User: The target is a DUF4913 domain-containing protein from Bifidobacterium, possibly just one domain of it.

Target sequence: MQDSLAGELADMLDGEETAAESGQEQPKAYFANVWDFVYRWLRHMYKRRVSGNAARWSSTWFDCPEAVSRLTELWRVWEISRRDETTGMAVWWRDYCDPTMDRLMSETGPFADCEVNGRSTDPLPCALPPAGRFRDERTGEAYVIPADDGVI

Starting minibinder: DEEKIRLFEQLLDKFEYSVKVAEKNPEFKEYFKPPIENMMKSLKSLIKSADISEEGKKKFLELYKRAKKVLS

This is the structural model for those sequences.
Amino acid sequence: MQDSLAGELADMLDGEETAAESGQEQPKAYFANVWDFVYRWLRHMYKRRVSGNAARWSSTWFDCPEAVSRLTELWRVWEISRRDETTGMAVWWRDYCDPTMDRLMSETGPFADCEVNGRSTDPLPCALPPAGRFRDERTGEAYVIPADDGVI
Amino acid sequence: DEEKIRLFEQLLDKFEYSVKVAEKNPEFKEYFKPPIENMMKSLKSLIKSADISEEGKKKFLELYKRAKKVLS
Repeated sequence: MQDSLAGELADMLDGEETAAESGQEQPKAYFANVWDFVYRWLRHMYKRRVSGNAARWSSTWFDCPEAVSRLTELWRVWEISRRDETTGMAVWWRDYCDPTMDRLMSETGPFADCEVNGRSTDPLPCALPPAGRFRDERTGEAYVIPADDGVI
Repeated sequence: DEEKIRLFEQLLDKFEYSVKVAEKNPEFKEYFKPPIENMMKSLKSLIKSADISEEGKKKFLELYKRAKKVLS
């Protein structure tokens, strides 16, 4: 019976080897572009009180060149780091993601003069971008902006 | 080593939050699946390469089961 923690842990560790050898090549990039990366995943990973003395954030972050630059590099490092199955994700969070997000949301960061509404966010707000602002970098074609994921 | 133990603890916190987010937003599971699976692989690797506490391993195992369920 697999009720013991030691037995369950051993089974879990063996499962990783099997999954790692699925025989399917990973895609070059998972997200279509930096906006896709932020919208579909990153913004869900931070719950902050966006207010004067707390975190600063803008739903139109893509209108800030510094934010676009930093988030684009964060996304590209994520795409590389996800292929390093040993410590890639741990290092990405510690060395890239948290420092980048701390800088962006800092009172001295690029959103210092932006939206301050005093509300806790869950997830961080992310407006739809203007048409044509982002390409689908997986295909090189125009990015199809989500109109409705069936929930939003 | 001590660095790997700290990496595990920090990543485990992110993993726990990620699993909870996925459970709250099942309609987005396909977008959360690669990030969560990547974190699981790194956490497994850290368990294999460092002396992770029994409490940490237990917490990871419980979250691992929840992740497999929500992403299935």

Expert: All structures and effects on binding discussed here are computed, not measured.

User: What happens with aspartate in place of Phe32, in the binder's second helix?

Expert: It ranks far worse, leaving the starting design as the incumbent. Phe32 lies against the target's Trp41 and His44, and with aspartate no reliable complex emerges. A small, charged group is probably a poor substitute on that aromatic surface.

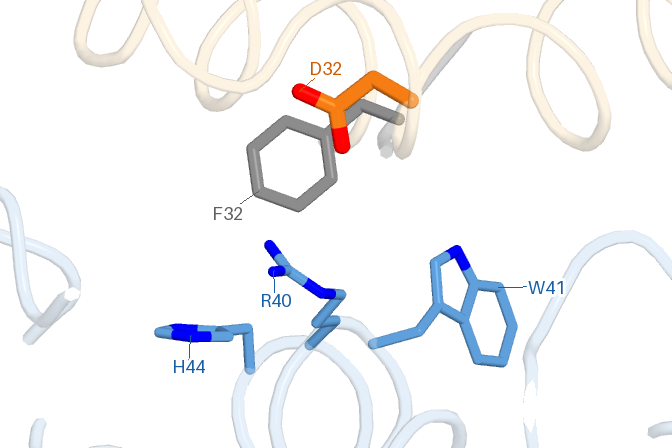
Aspartate replacing Phe32 near target Arg40, Trp41 and His44, with the old side chain gray, the new one orange and target residues blue. Only one of the repeated predictions is pictured each time, with dashes for its possible hydrogen bonds; the description keeps to bonds found in a majority of the models.

User: And leucine in place of Lys57, in the third helix?

Expert: Predicted binding is about the same, so the incumbent stays. Either side chain rests on the target's Leu9, suggesting that lysine's hydrocarbon stem already does what leucine can.

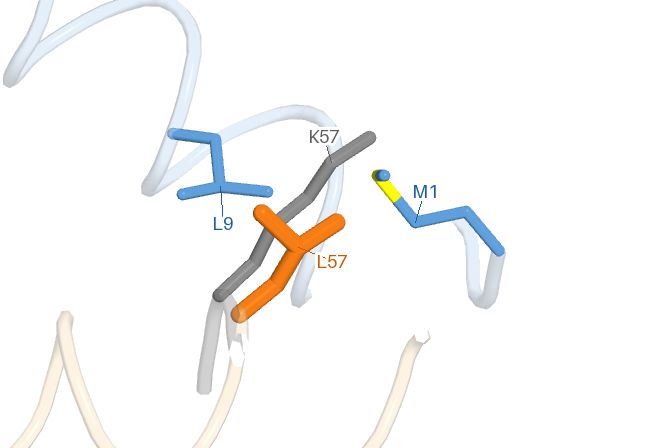
Leucine replacing Lys57, with target Met1 and Leu9.

User: How about methionine in place of Lys24, in the first helix?

Expert: The modelled interaction gets much weaker, and the change is dropped. Lys24 forms a salt bridge with the target's Asp122, while the methionine candidate cannot be placed with confidence. Methionine has similar reach, so the missing charge may be responsible.

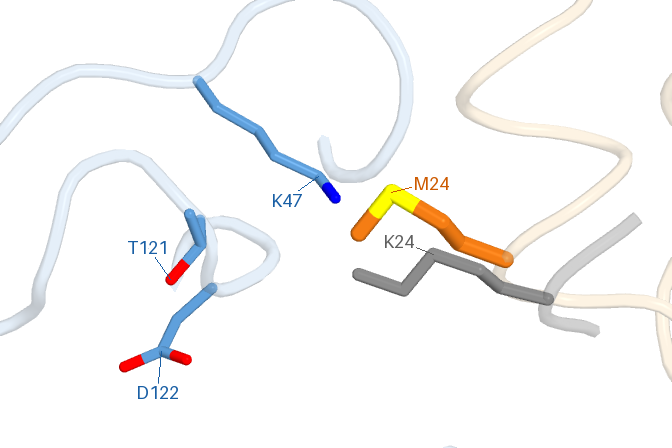
Methionine replacing Lys24, with target Lys47, Thr121 and Asp122.

User: What does phenylalanine in place of Pro35 do in the second helix?

Expert: It comes out behind in the prediction and is set aside. Proline sits against the target's Trp41 and Trp78; phenylalanine keeps both and also reaches target Phe31 and Phe37. The added contacts do not explain the setback, though compact proline may simply fit better.

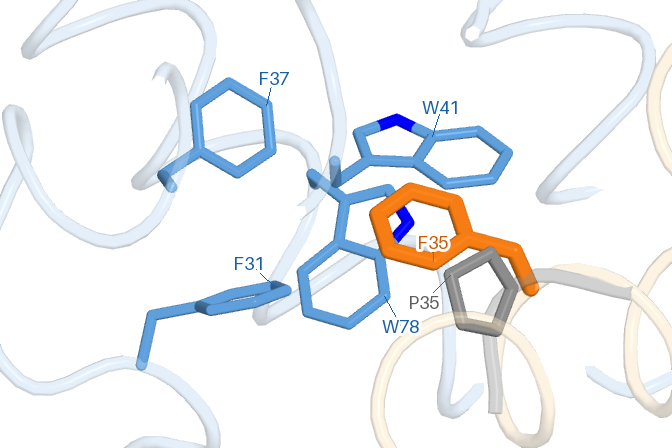
Phenylalanine replacing Pro35, with target Phe31, Phe37, Trp41 and Trp78.

User: Take asparagine in place of Gln10, in the first helix.

Expert: This is predicted to strengthen binding, and it becomes the incumbent. Glutamine only grazes the target's Arg94, and the shorter amide just brushes Trp93, Arg94 and Asp98. Binder Lys44 even loses a hydrogen bond to the backbone of target Met12, so the contacts offer no clear reason.

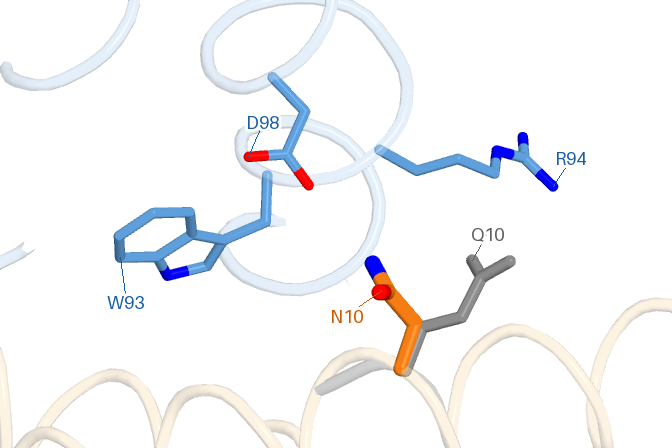
Asparagine replacing Gln10, with target Trp93, Arg94 and Asp98.

User: What about glutamine in place of Phe32 together with asparagine in place of Pro35?

Expert: The pair ranks far worse and is discarded. The original residues cover the target's Trp41, His44 and Trp78, and the candidate has no dependable binding mode. Polar amides probably suit this aromatic patch poorly, but their separate effects are unknown.

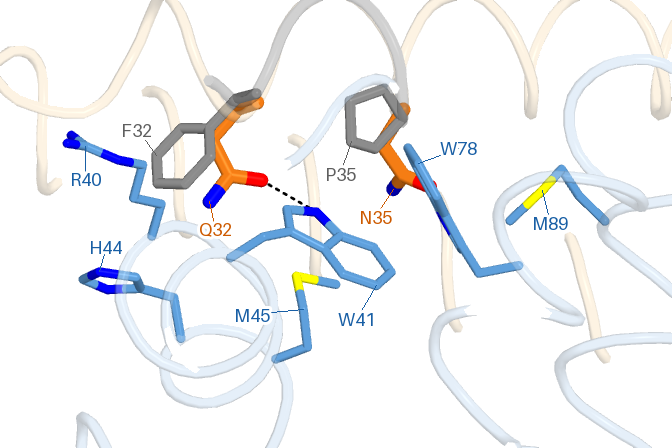
Glutamine replacing Phe32 and asparagine replacing Pro35, with target Arg40, Trp41, His44, Met45, Trp78 and Met89.

User: And asparagine in place of Ser42, in the second helix?

Expert: The modelled interaction gets much stronger, making this the incumbent. Serine hydrogen-bonds to the target backbone at Thr86 and Met89. Asparagine bonds to it at Asp84, Glu85, Gly88, Met89 and Ala90, and nestles against Thr86, Thr87 and Met89. Its amide both donates and accepts hydrogen bonds, which likely suits this loop leading into a helix. Binder Lys44 also regains its bond to target Met12 and forms a salt bridge with Glu16.

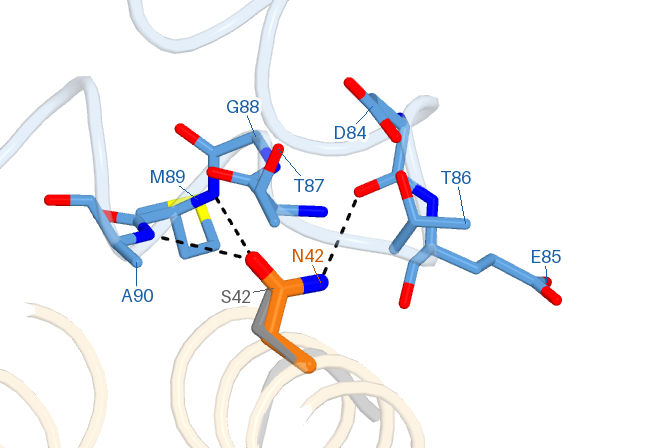
Asparagine replacing Ser42, with the target stretch from Asp84 to Ala90.

User: How does phenylalanine in place of Leu11, in the first helix, fare with tyrosine in place of Asn42?

Expert: Together they are predicted to impair binding severely, and neither is kept. Leu11 touches the target's Met89 and Ala90, beside the backbone that Asn42 holds. With both rings present, the binder's position becomes uncertain. Crowding or lost hydrogen bonds could be the cause, and neither change can be singled out.

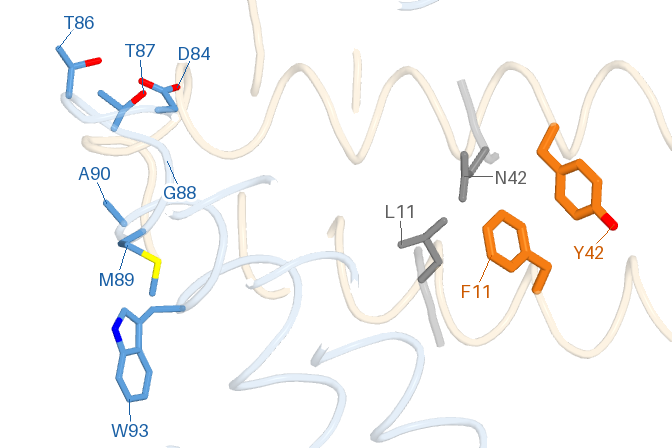
Tyrosine replacing Asn42 and phenylalanine replacing Leu11, with target Asp84, Thr86, Thr87, Gly88, Met89, Ala90 and Trp93.

User: What about glutamate in place of Leu7, also in the first helix?

Expert: It ranks worse, so leucine stays. Leucine lies against the target's Ala90 and Arg94; glutamate gains a salt bridge to Arg94 but leaves Ala90. Binder Lys44 also switches its salt bridge from target Glu16 to Glu17. The new charge pair apparently does not make up for the lost nonpolar contact.

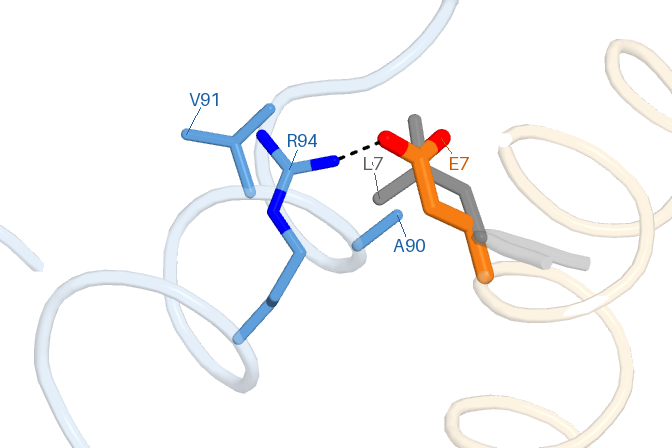
Glutamate replacing Leu7, with target Ala90, Val91 and Arg94.

User: Suppose there is glutamine in place of Asn10, plus proline in place of Glu30 in the second helix.

Expert: The ranking hardly moves, and the incumbent holds. Glutamine again only skims the target's Arg94, while proline loses the backbone hydrogen bond Glu30 makes with target Tyr30. Undoing the earlier gain shows no net cost here, though the two changes could mask each other.

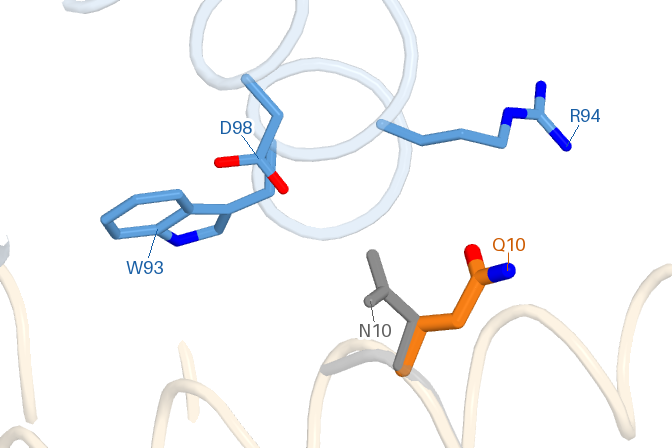
Glutamine replacing Asn10, with target Trp93, Arg94 and Asp98.

User: And phenylalanine in place of Tyr17, in the first helix, with aspartate in place of Asn38, in the second?

Expert: This candidate comes out ahead in the prediction, and both changes enter the incumbent. Phenylalanine, lacking tyrosine's hydroxyl, keeps the contact with target Met45 and adds Lys47. Aspartate still lies against target Arg82 and Met89, but trades a hydrogen bond to Arg82's backbone for a salt bridge with its positive side chain. Either change, or both, could supply the gain.

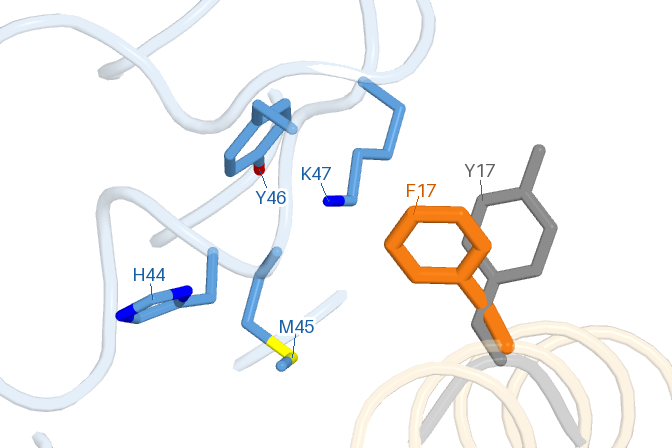
Phenylalanine replacing Tyr17, with target His44, Met45, Tyr46 and Lys47.

User: What about lysine in place of Phe28, in the loop after the first helix, with asparagine in place of Lys48, in the second helix?

Expert: Predicted binding is essentially unchanged, and neither is adopted. Phe28 contacts the target's His44 and Asp149, whereas lysine merely grazes His44. Asparagine gives up Lys48's hydrogen bond to the backbone of target Leu13 and retains only faint contact. These interactions seem to contribute little.

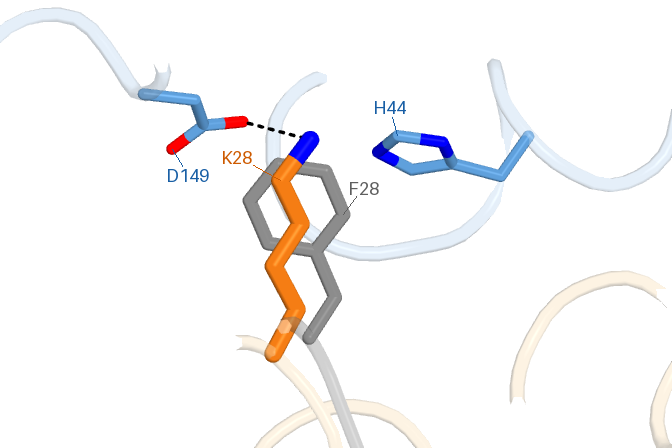
Lysine replacing Phe28, with target His44 and Asp149.

User: How does tryptophan in place of Asp38 do?

Expert: It falls far behind in the prediction, so aspartate remains. Aspartate pairs with the target's Arg82 and touches Met89, while tryptophan yields no trustworthy complex. Since neutral asparagine is accommodated here, bulk is probably a larger problem than the lost charge.

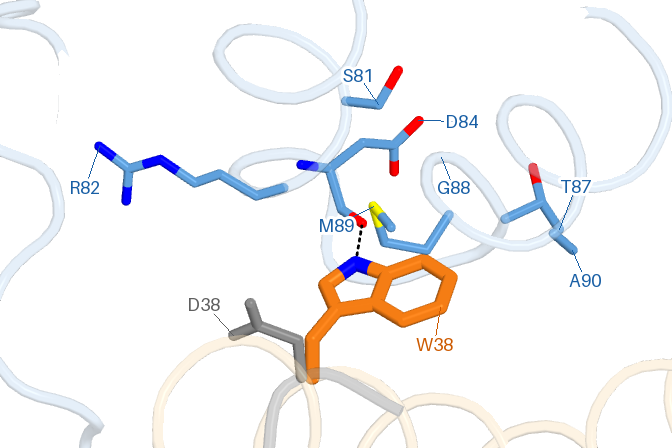
Tryptophan replacing Asp38, with target Ser81, Arg82, Asp84, Thr87, Gly88, Met89 and Ala90.

User: And asparagine in place of Phe28, on its own?

Expert: It ranks about level with the incumbent, which stays. The ring's contacts with target His44 and Asp149 shrink to a light touch on His44, again suggesting that this loop position needs no aromatic group.

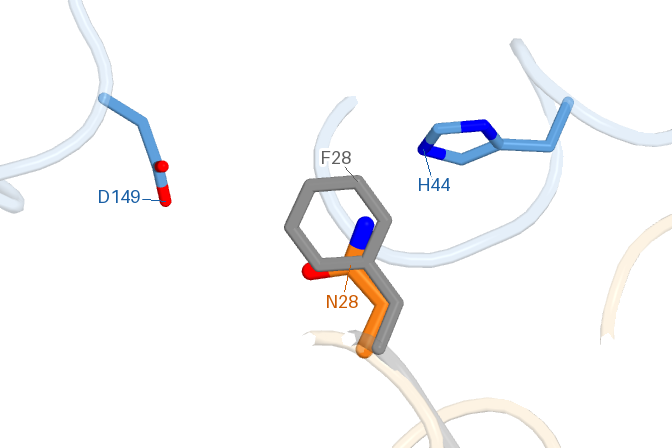
Asparagine replacing Phe28, with target His44 and Asp149.

User: What about phenylalanine in place of Leu61, in the third helix?

Expert: The modelled interaction is about as strong as before, and leucine is retained. Leucine meets the target's Glu8 and Met12, phenylalanine its Leu5 and Glu8, and binder Lys65 loses its salt bridge to Glu8. This surface appears to accept either hydrophobic shape.

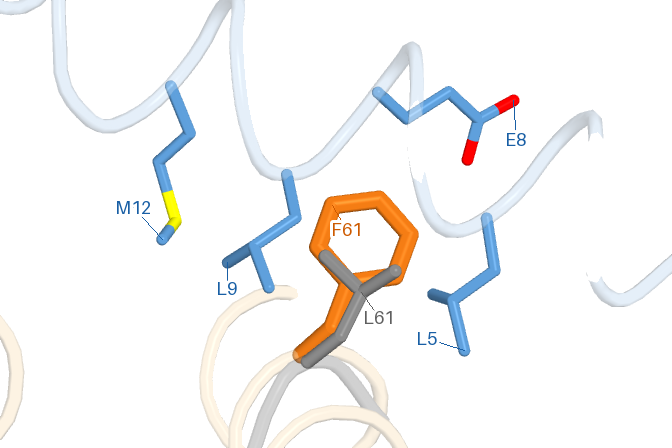
Phenylalanine replacing Leu61, with target Leu5, Glu8, Leu9 and Met12.

User: And glutamate in place of Phe32?

Expert: It is predicted to weaken binding greatly and is rejected. No convincing arrangement replaces the one with the ring against target Trp41 and His44. Glutamate is longer than aspartate yet fares similarly, which points to a need for a nonpolar or aromatic surface.

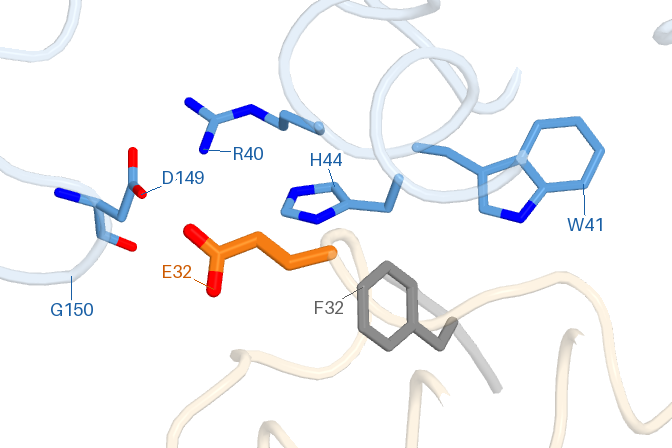
Glutamate replacing Phe32, overlaid on the earlier design's pose, with target Arg40, Trp41, His44, Asp149 and Gly150.

User: What does alanine in place of Glu3 do in the first helix?

Expert: It ranks far worse, and the incumbent stands. Glu3 forms a salt bridge with the target's Arg94, and with alanine the docking is uncertain. Alanine has neither the reach nor the charge for that pairing, which plausibly helps anchor this end of the helix.

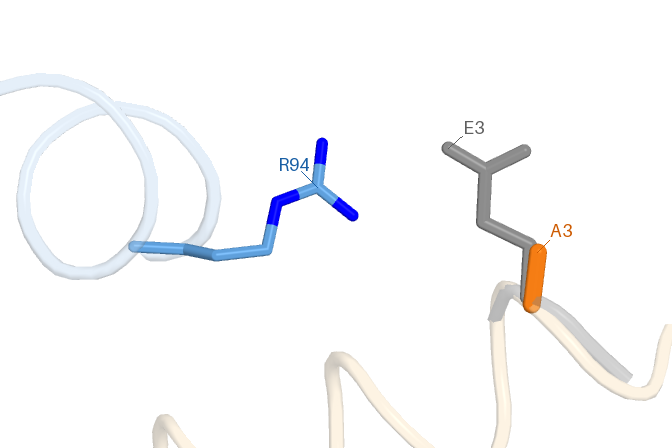
Alanine replacing Glu3, overlaid on the earlier design's pose, with target Arg94.

User: Which design is best overall, and what does this target want?

Expert: The best carries Asn10, Phe17, Asp38 and Asn42. It ranks far better than the start, with a confidently predicted interface.

Final sequence: DEEKIRLFENLLDKFEFSVKVAEKNPEFKEYFKPPIEDMMKNLKSLIKSADISEEGKKKFLELYKRAKKVLS

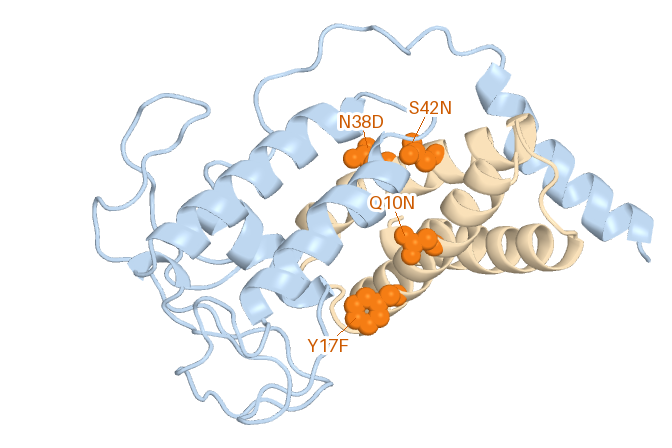
The whole final complex, with the target pale blue, the binder pale orange and side chains that differ from the start as orange spheres.

The predictions favor a small amide at binder position 42, hydrogen-bonding to the target backbone between Asp84 and Ala90. They also favor Phe32 and compact Pro35 on the aromatic patch around target Trp41, and nonpolar Leu7 beside target Ala90. Phe17 on target Met45 and Asp38 opposite target Arg82 are favored as a pair, while Asn10's benefit is unexplained.

Binder Glu3 is best left acidic, facing target Arg94. Binder Lys24 is also worth keeping, although its salt bridge is not among the final contacts. Binder positions 28, 57 and 61 tolerate the changes tried without predicted gain.

The predictions argue against acids at binder positions 7 and 32, bulky rings at 35 and 38, polar amides at 32 and 35 together, and rings at 11 and 42 together. An extra contact or salt bridge does not by itself mean stronger predicted binding.